Client: An aspartate in a loop of the target catches my eye, because both CDR2 and CDR3 of my starting nanobody reach it. The target is a DUF3846 domain-containing protein from the Bacillus cereus group.

Target sequence: MKVVVFEPQKQPYVAQIEESLNGYKQTVGEELSFHPIQMDDGTVFQLIANDQAVLHNLPKNRRLYRGDTEYDMVRGTFIIVQLNEIGDESISMDEQYIEFIISNDFEWATEDDIDPIISSFNF

Starting nanobody: QVQLQESGGGLEQAGDSLRLSCAASGLTFNILAAGWFRQAPGKEREFVAYILIINGITYYTNSVKGRFTISRDNAKNTVYLQMNSLKPEDTAVYYCARALPALGLREEEGYDYWGQGTQVTVSS

Predicted complex (target, then binder):
């Protein structure tokens, strides 16, 4: 299935991965965390990151915002996976969302940025 | 460390109702779905129902539609299975489960965390 991959200090890119935990682990790492993200049009994605990224001090990657008032920071490589309309199945990312996610959604983080005190995604 | 604990199982007569509960502890992750499975004696474990945590959408296997209702209480981190119009064929050990990814919510392989099970016995 088509996903968007975010590596630290690199431009995001499209990849084909196996639709499985093994496919996620080969890209992200052995321990996974899952974070739903809902777009304004109601489309749901999962951000899949390394659950041990802070513990292992992985490279800072991107800052995430919850509106204008909150943000989180993702360390290490992560992927964005699209869910179907219901939200119960992973599907290949539609081209319109690939362009949107690559161009707009995540601010680059540097090692000078401070880790947020609160790490959460809105449901 | 995630732990799921089922409760509410027991012996019932056909036509009766029973409510199962599944409390989760140690969950610090964003959960996509909660499910119920059951295993009758000598059979493979089968899917019963799931609920999507984010929006409350439910899905049921055909044999329980209209009789069973899955629901959630997010504040208590608890999922319920209301079992009405019980039949002897509903006799099984019932397991609750949690899924993090959307990788087949109607199959055991789609679920990452499992409870120990609670026995439901329905006599004719």
């Amino acid at each position: 299935m088509k996903v968007v991959v975010f590596e630290p200090q690199k431009q995001p890119y499209v990849a084909q991965i196996e639709e499985s935990l093994n496919g996620y682990k080969q890209t992200v790492g052995e321990e996974l965390s899952f974070h739903p993200i809902q777009m304004d049009d109601g489309t749901v994605f999962q951000l899949i990151a390394n659950d041990q990224a802070v513990l292992h001090n992985l490279p800072k990657n991107r800052r995430l915002y919850r509106g204008d008032t909150e943000y989180d920071m993702v360390r290490g490589t992560f992927i964005i996976v699209q869910l179907n309309e219901i939200g119960d199945e992973s599907i290949s990312m539609d081209e319109q969302y690939i362009e949107f996610i690559i161009s707009n959604d995540f601010e680059w983080a540097t090692e000078d940025d401070i880790d947020p005190i609160i790490s959460s995604f809105n449901f | 460390q995630v732990q799921l604990q089922e409760s509410g199982g027991g012996l019932e007569q056909a036509g009766d109702s029973l409510r199962l509960s599944c409390a989760a502890s140690g969950l610090t992750f964003n959960i996509l779905a909660a499910g119920w499975f059951r295993q009758a004696p000598g059979k493979e474990r089968e899917f019963v129902a799931y609920i999507l945590i984010i929006n409350g959408i439910t899905y049921y296997t055909n044999s329980v539609k209209g009789r069973f209702t899955i629901s959630r209480d997010n504040a208590k981190n608890t999922v319920y299975l209301q079992m009405n119009s019980l039949k002897p064929e509903d006799t099984a050990v019932y397991y609750c489960a949690r899924a993090l990814p959307a990788l087949g919510l109607r199959e055991e392989e789609g679920y990452d965390y499992w409870g120990q099970g609670t026995q439901v016995t329905v006599s004719s």

Consultant: That is D88, numbering each chain sequentially rather than by an antibody scheme. The binder's Y50 hydrogen-bonds to it, with L52 and L105 alongside. CDR3 also reaches the target's L21, Y24, F34 and S90. All structures and outcomes here are computed predictions, and real binding may differ.

Client: Which word fits predicted binding for the nanobody mutant I53W/P101Y/E109S: stronger or weaker?

Consultant: Stronger, so it becomes the parent sequence for further mutations. In CDR3, Y101 lies against the target's L21 and F34, as proline did, and its larger ring may cover that hydrophobic patch better. Binder positions 53 and 109 have no lasting contact before or after, but no mutation can be credited individually.

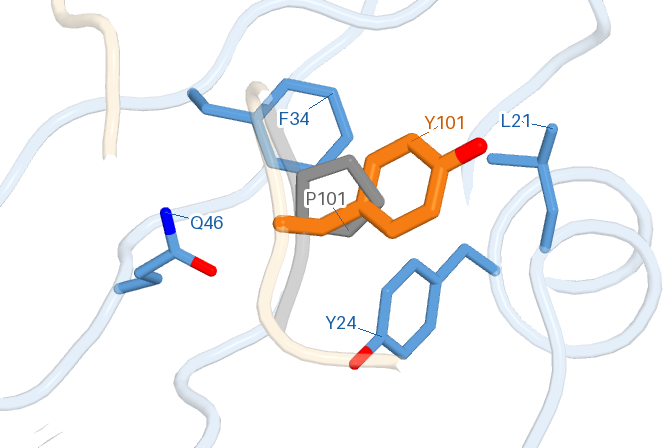
P101Y beside target L21, Y24, F34 and Q46, with the old side chain gray, the new one orange and target residues blue. Dashes in these pictures mark polar contacts in a single prediction; some don't hold up in repeat predictions, and the text doesn't count them.

Client: How is L52Y expected to alter recognition of the target?

Consultant: Recognition worsens sharply in the prediction, and the parent sequence stays. L52 in CDR2 nestles against the target's I86, G87 and D88, whereas the mutant cannot be placed reliably. Tyrosine is probably too bulky so close to that loop.

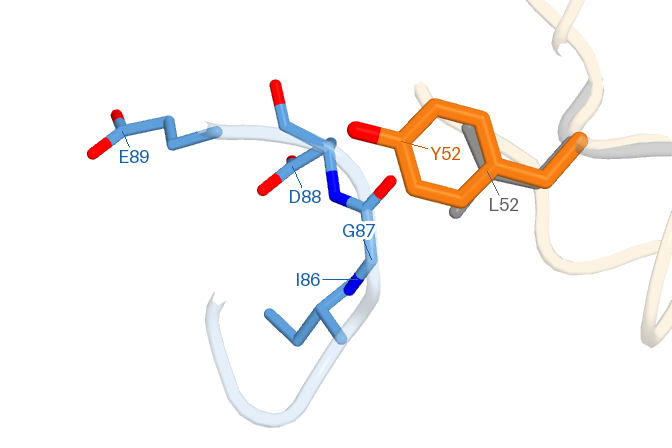
L52Y laid onto the earlier design's pose, with target I86, G87, D88 and E89.

Client: Does A102G hurt or help modelled binding?

Consultant: It hurts badly and is set aside. A102 in CDR3 touches the target's D88 and E89 and hydrogen-bonds through its backbone to S90. With glycine, no convincing complex emerges. Losing the methyl group may cost packing or loosen the loop, at least in this sequence.

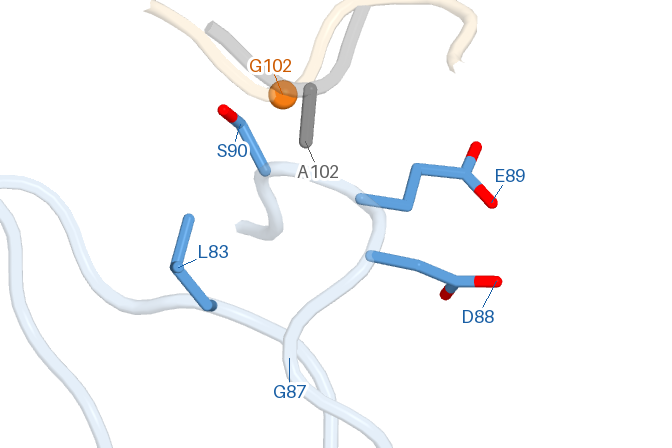
A102G near target L83, G87, D88, E89 and S90.

Client: Is Y50F/A102G/D112Q predicted to bind more strongly than the parent sequence?

Consultant: Yes, and all three mutations carry forward. F50 in CDR2 gives up the hydrogen bond to the target's D88 but still leans on it. G102 loses alanine's packing yet keeps the backbone bonds to target S90, and binder position 112 remains without steady contact. Elsewhere, the binder's L32 gains the target's Q46 and L83, and its I54 gains P36, while its N30 lets go of F34 and its L52 of I86.

Since A102G alone does so poorly, its effect evidently depends on the accompanying mutations. Perhaps together they let the nanobody settle differently.

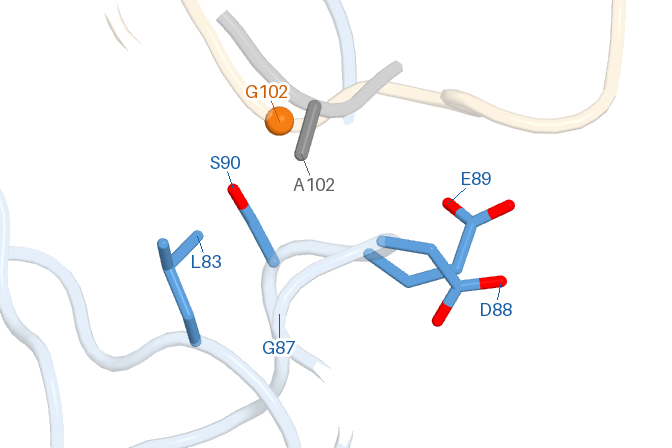
A102G in the triple mutant, with target L83, G87, D88, E89 and S90.

Client: For I57N, is computed binding stronger or weaker?

Consultant: Stronger, making this the parent sequence. Neither isoleucine nor asparagine at this CDR2 position holds a steady contact now, although the binder's F50 gains one with the target's I86. The benefit seems indirect, and the contacts don't establish its cause.

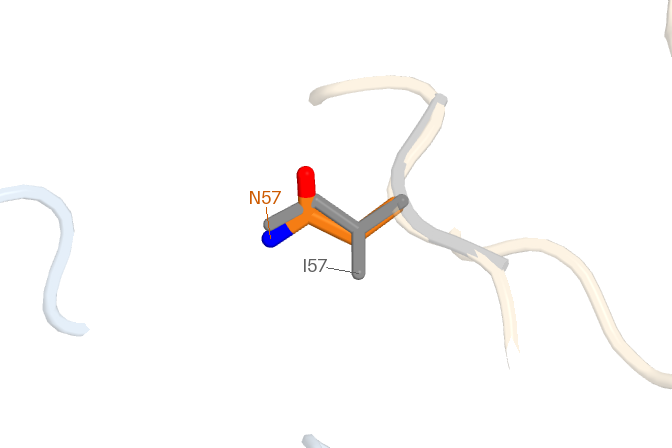
I57N, with no target residue close enough to be drawn.

Client: What does L32A do to predicted recognition?

Consultant: It becomes much worse, so leucine stays. L32 in CDR1 rests against the target's Q46 and L83, and the alanine mutant has no dependable binding position. A methyl group is presumably too short to reach them.

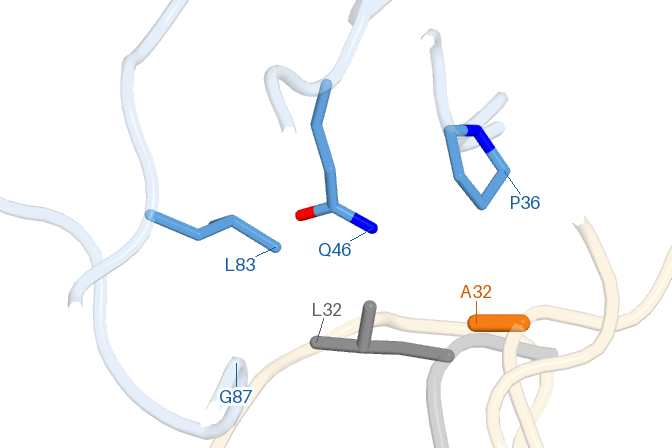
L32A facing target P36, Q46, L83 and G87.

Client: Would you expect N30F to hurt or help binding?

Consultant: Neither, and the parent sequence is kept. N30 in CDR1 hydrogen-bonds to the target's H35 and touches P36. Phenylalanine loses the bond, keeps P36 and adds the target's S120 and F123. The extra packing may roughly repay the lost polar contact.

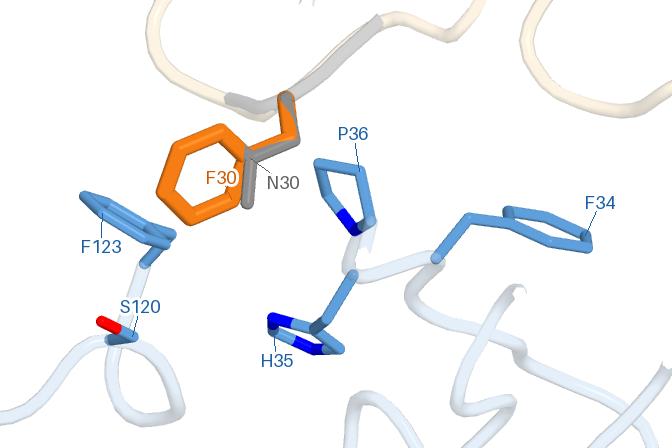
N30F among target F34, H35, P36, S120 and F123.

Client: Is L32V a stronger predicted binder than the parent sequence?

Consultant: No, far weaker, and it is dropped. Leucine's contacts with the target's Q46 and L83 give way to an uncertain complex. Valine is hydrophobic too, but shorter and branched nearer the backbone. Taken with alanine, this suggests that the position needs leucine's reach.

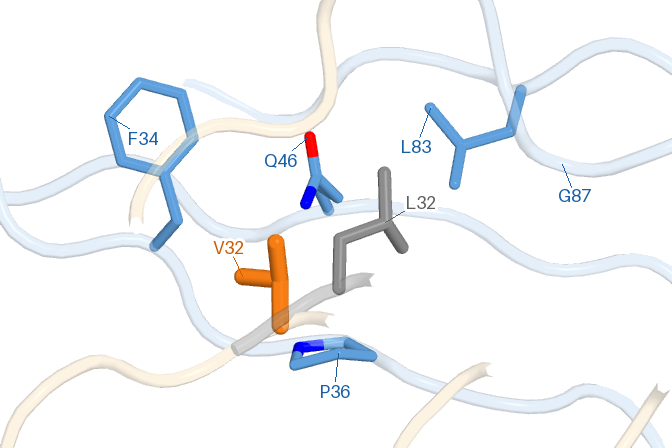
L32V with target F34, P36, Q46, L83 and G87.

Client: Pick the word for the modelled binding of L32V/G102N/L103W: stronger or weaker?

Consultant: Much weaker, so nothing carries forward. In the parent sequence, L32 meets the target's Q46 and L83, G102 bonds to its S90, and L103 sits against its S20 and Y24. The mutant finds no trustworthy fit. Larger side chains might crowd CDR3, but L32V alone is damaging enough that the other two cannot be judged.

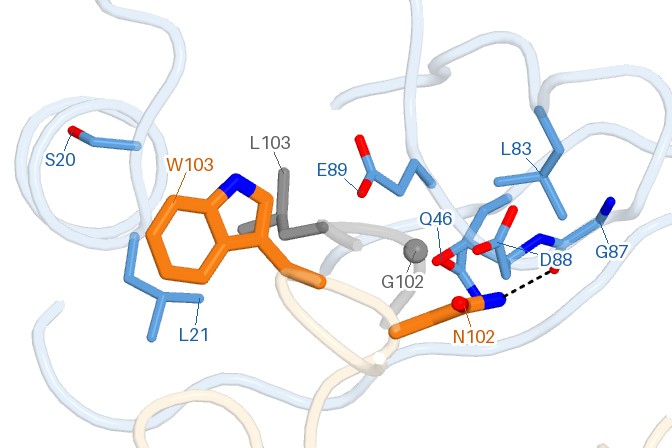
G102N and L103W near target S20, L21, Q46, L83 and G87 to E89.

Client: How does F50I/I54V/G104Y change recognition in the prediction?

Consultant: It worsens greatly, and the parent sequence stands. F50 contacts the target's I86 and D88, whereas isoleucine only grazes D88. I54 in CDR2 spans the target's strand residues P36, I37, Q38 and V44, while valine retains just P36 and V44.

In CDR3, the backbone of G104 hydrogen-bonds to the target's D88 and E89. Tyrosine loses those bonds and merely brushes target E19, and the binder's L105 loses its backbone bond to D88 too. New contacts from binder N57 to target E85 and binder L103 to target E19 don't compensate. Glycine may permit a bend that tyrosine resists, though any of the mutations could contribute.

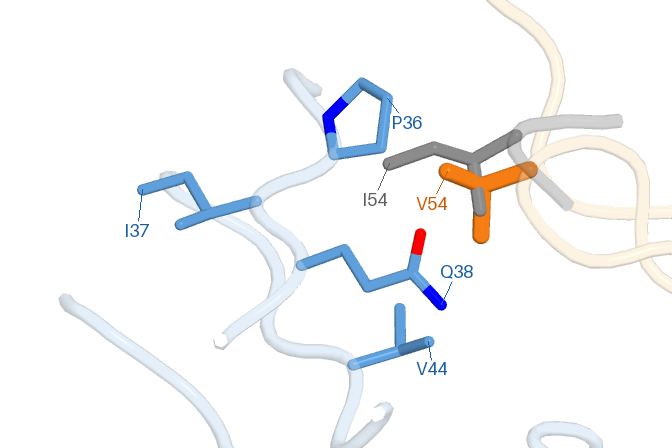
I54V against target P36, I37, Q38 and V44.

Client: Say whether F50S/I54Q/G104R hurts or helps expected binding.

Consultant: It hurts severely and is discarded. No credible arrangement replaces the packing of the binder's F50 and I54 or the backbone bonds of G104. Serine and glutamine probably cover nonpolar surface poorly, and arginine removes glycine's flexibility, but their effects cannot be separated.

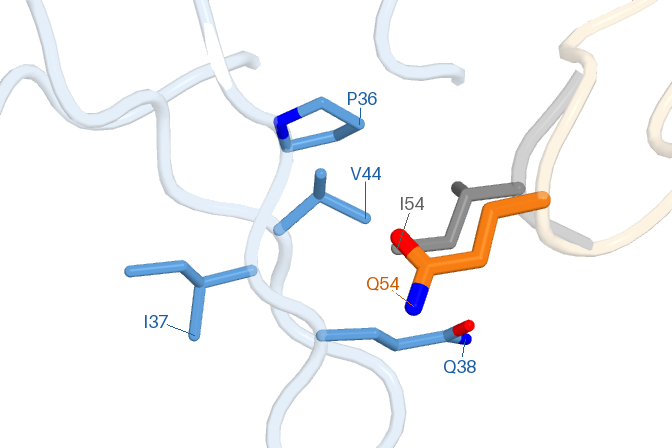
I54Q beside target P36, I37, Q38 and V44.

Client: Does N30S/N55Y/L105H beat the parent sequence in predicted strength?

Consultant: No, it is far weaker and isn't kept. In the parent sequence, N30 bonds to target H35, N55 in CDR2 touches target Q38, and L105 holds target D88 through packing and a backbone hydrogen bond. The mutant's placement is too uncertain to show which change matters.

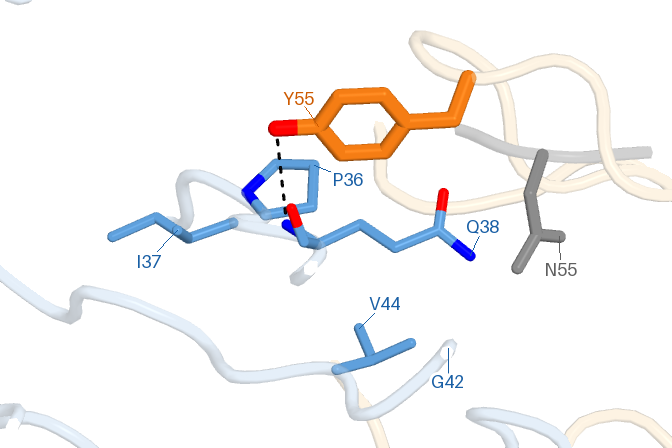
N55Y near target P36, I37, Q38, G42 and V44.

Client: Is binding expected to be stronger or weaker with N30Y?

Consultant: Neither; it is about equal, so asparagine remains. Tyrosine lies against the target's H35, P36 and F121 without the hydrogen bond to H35. As with phenylalanine, a ring seems to fit without bringing a net gain.

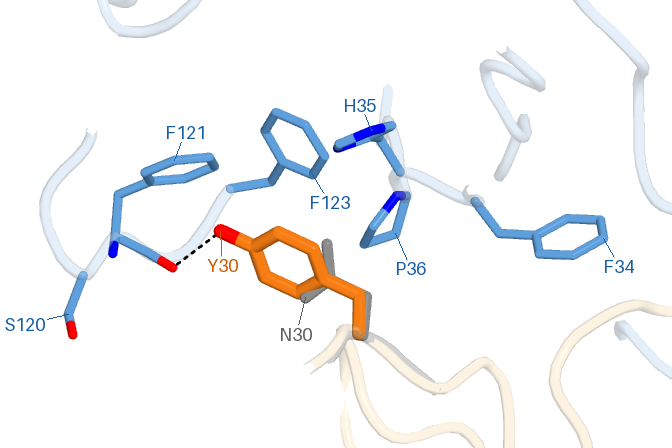
N30Y among target F34, H35, P36, S120, F121 and F123.

Client: How does L32A/L100T/R106V affect computed recognition?

Consultant: Recognition falls steeply, leaving the parent sequence in place. Besides shortening L32, this alters two CDR3 residues: L100, which touches the target's F34 and bonds through its backbone to Q46, and R106, which forms a salt bridge with target D88. No reliable complex results. Valine cannot pair with a charge, but L32A is already very harmful alone, so the cost of the others is unknown.

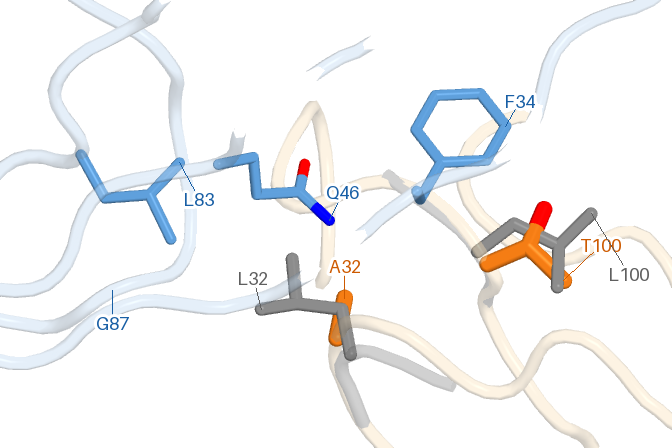
L32A and L100T laid onto the earlier design's pose, with target F34, Q46, L83 and G87.

Client: Does F50Y/N55D/Y101P help or hurt predicted binding?

Consultant: It hurts a great deal and is rejected. In the parent sequence, F50 meets target I86 and D88, N55 meets target Q38, and Y101 covers target L21, Y24 and F34. The mutant has no well-defined docking. Two mutations restore starting residues and may undo earlier gains, while aspartate adds negative charge against an acidic target. None is isolated here.

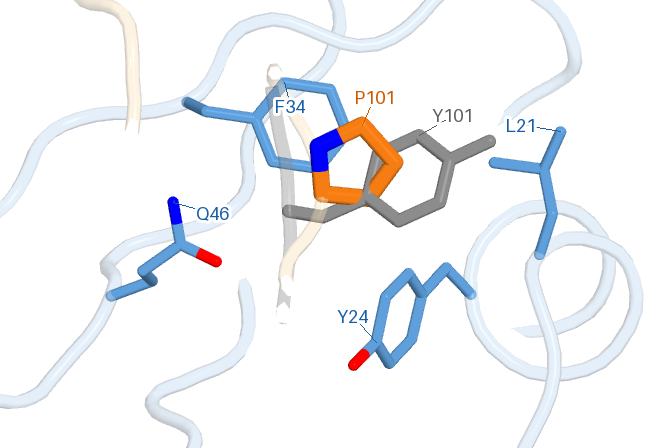
Y101P laid onto the earlier design's pose, with target L21, Y24, F34 and Q46.

Client: Is N30Q modelled as a stronger binder than the parent sequence?

Consultant: No, about equivalent, so it isn't adopted. Glutamine keeps contact with the target's P36 and loses the bond to H35. With no new contact to compensate, that hydrogen bond probably contributes little.

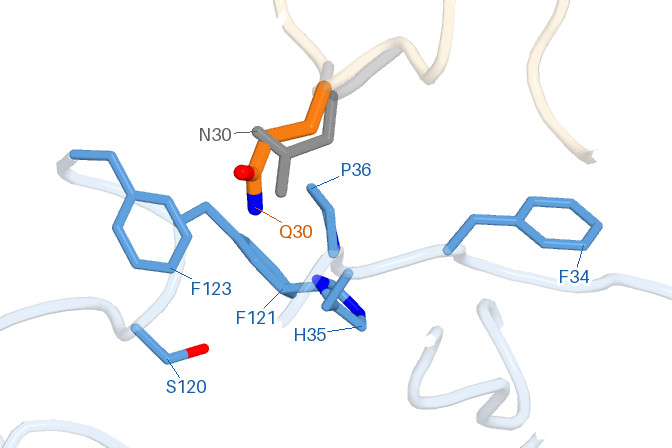
N30Q among target F34, H35, P36, S120, F121 and F123.

Client: Which design comes out best overall?

Consultant: The one carrying Y50F/I53W/I57N/P101Y/A102G/E109S/D112Q. It is predicted to bind far better than the starting nanobody, with a confidently modelled interface.

Final sequence: QVQLQESGGGLEQAGDSLRLSCAASGLTFNILAAGWFRQAPGKEREFVAFILWINGNTYYTNSVKGRFTISRDNAKNTVYLQMNSLKPEDTAVYYCARALYGLGLREESGYQYWGQGTQVTVSS

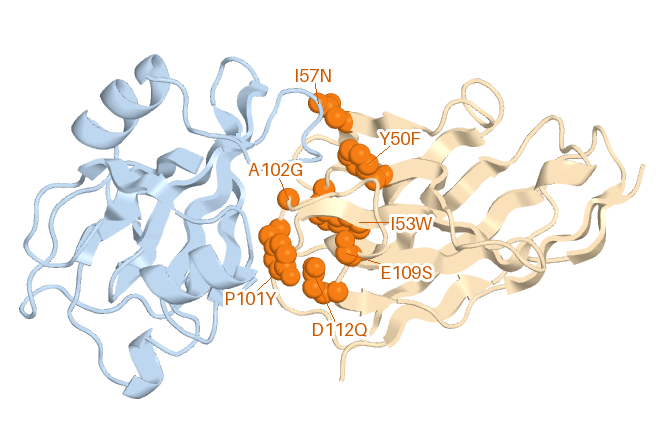
The whole final complex, with the target pale blue, the binder pale orange and side chains that differ from the start as orange spheres.

Client: So what does this target want from a binder?

Consultant: The predictions favor a CDR3 whose backbone pairs with the target's loop from D88 to S90, through G102, G104 and L105, with R106 offering D88 a positive charge. Glycine at 102 is favored only in combination with other mutations.

Around that, they favor well-fitted hydrophobic side chains: leucine at 32 for the target's Q46 and L83, phenylalanine at 50 for its I86 and D88, leucine at 52 for its G87, and isoleucine at 54 for its P36 to Q38 and V44. The binder's L100, Y101 and L103 cover the target's patch around L21, Y24 and F34. Binder position 30 accepts amides or aromatic rings about equally.

The clearest things to avoid are shortening L32 and putting tyrosine at 52. Evidence from combined mutations also argues against smaller or polar replacements at 50 and 54, and against bulky residues in place of the CDR3 glycines at 102 and 104.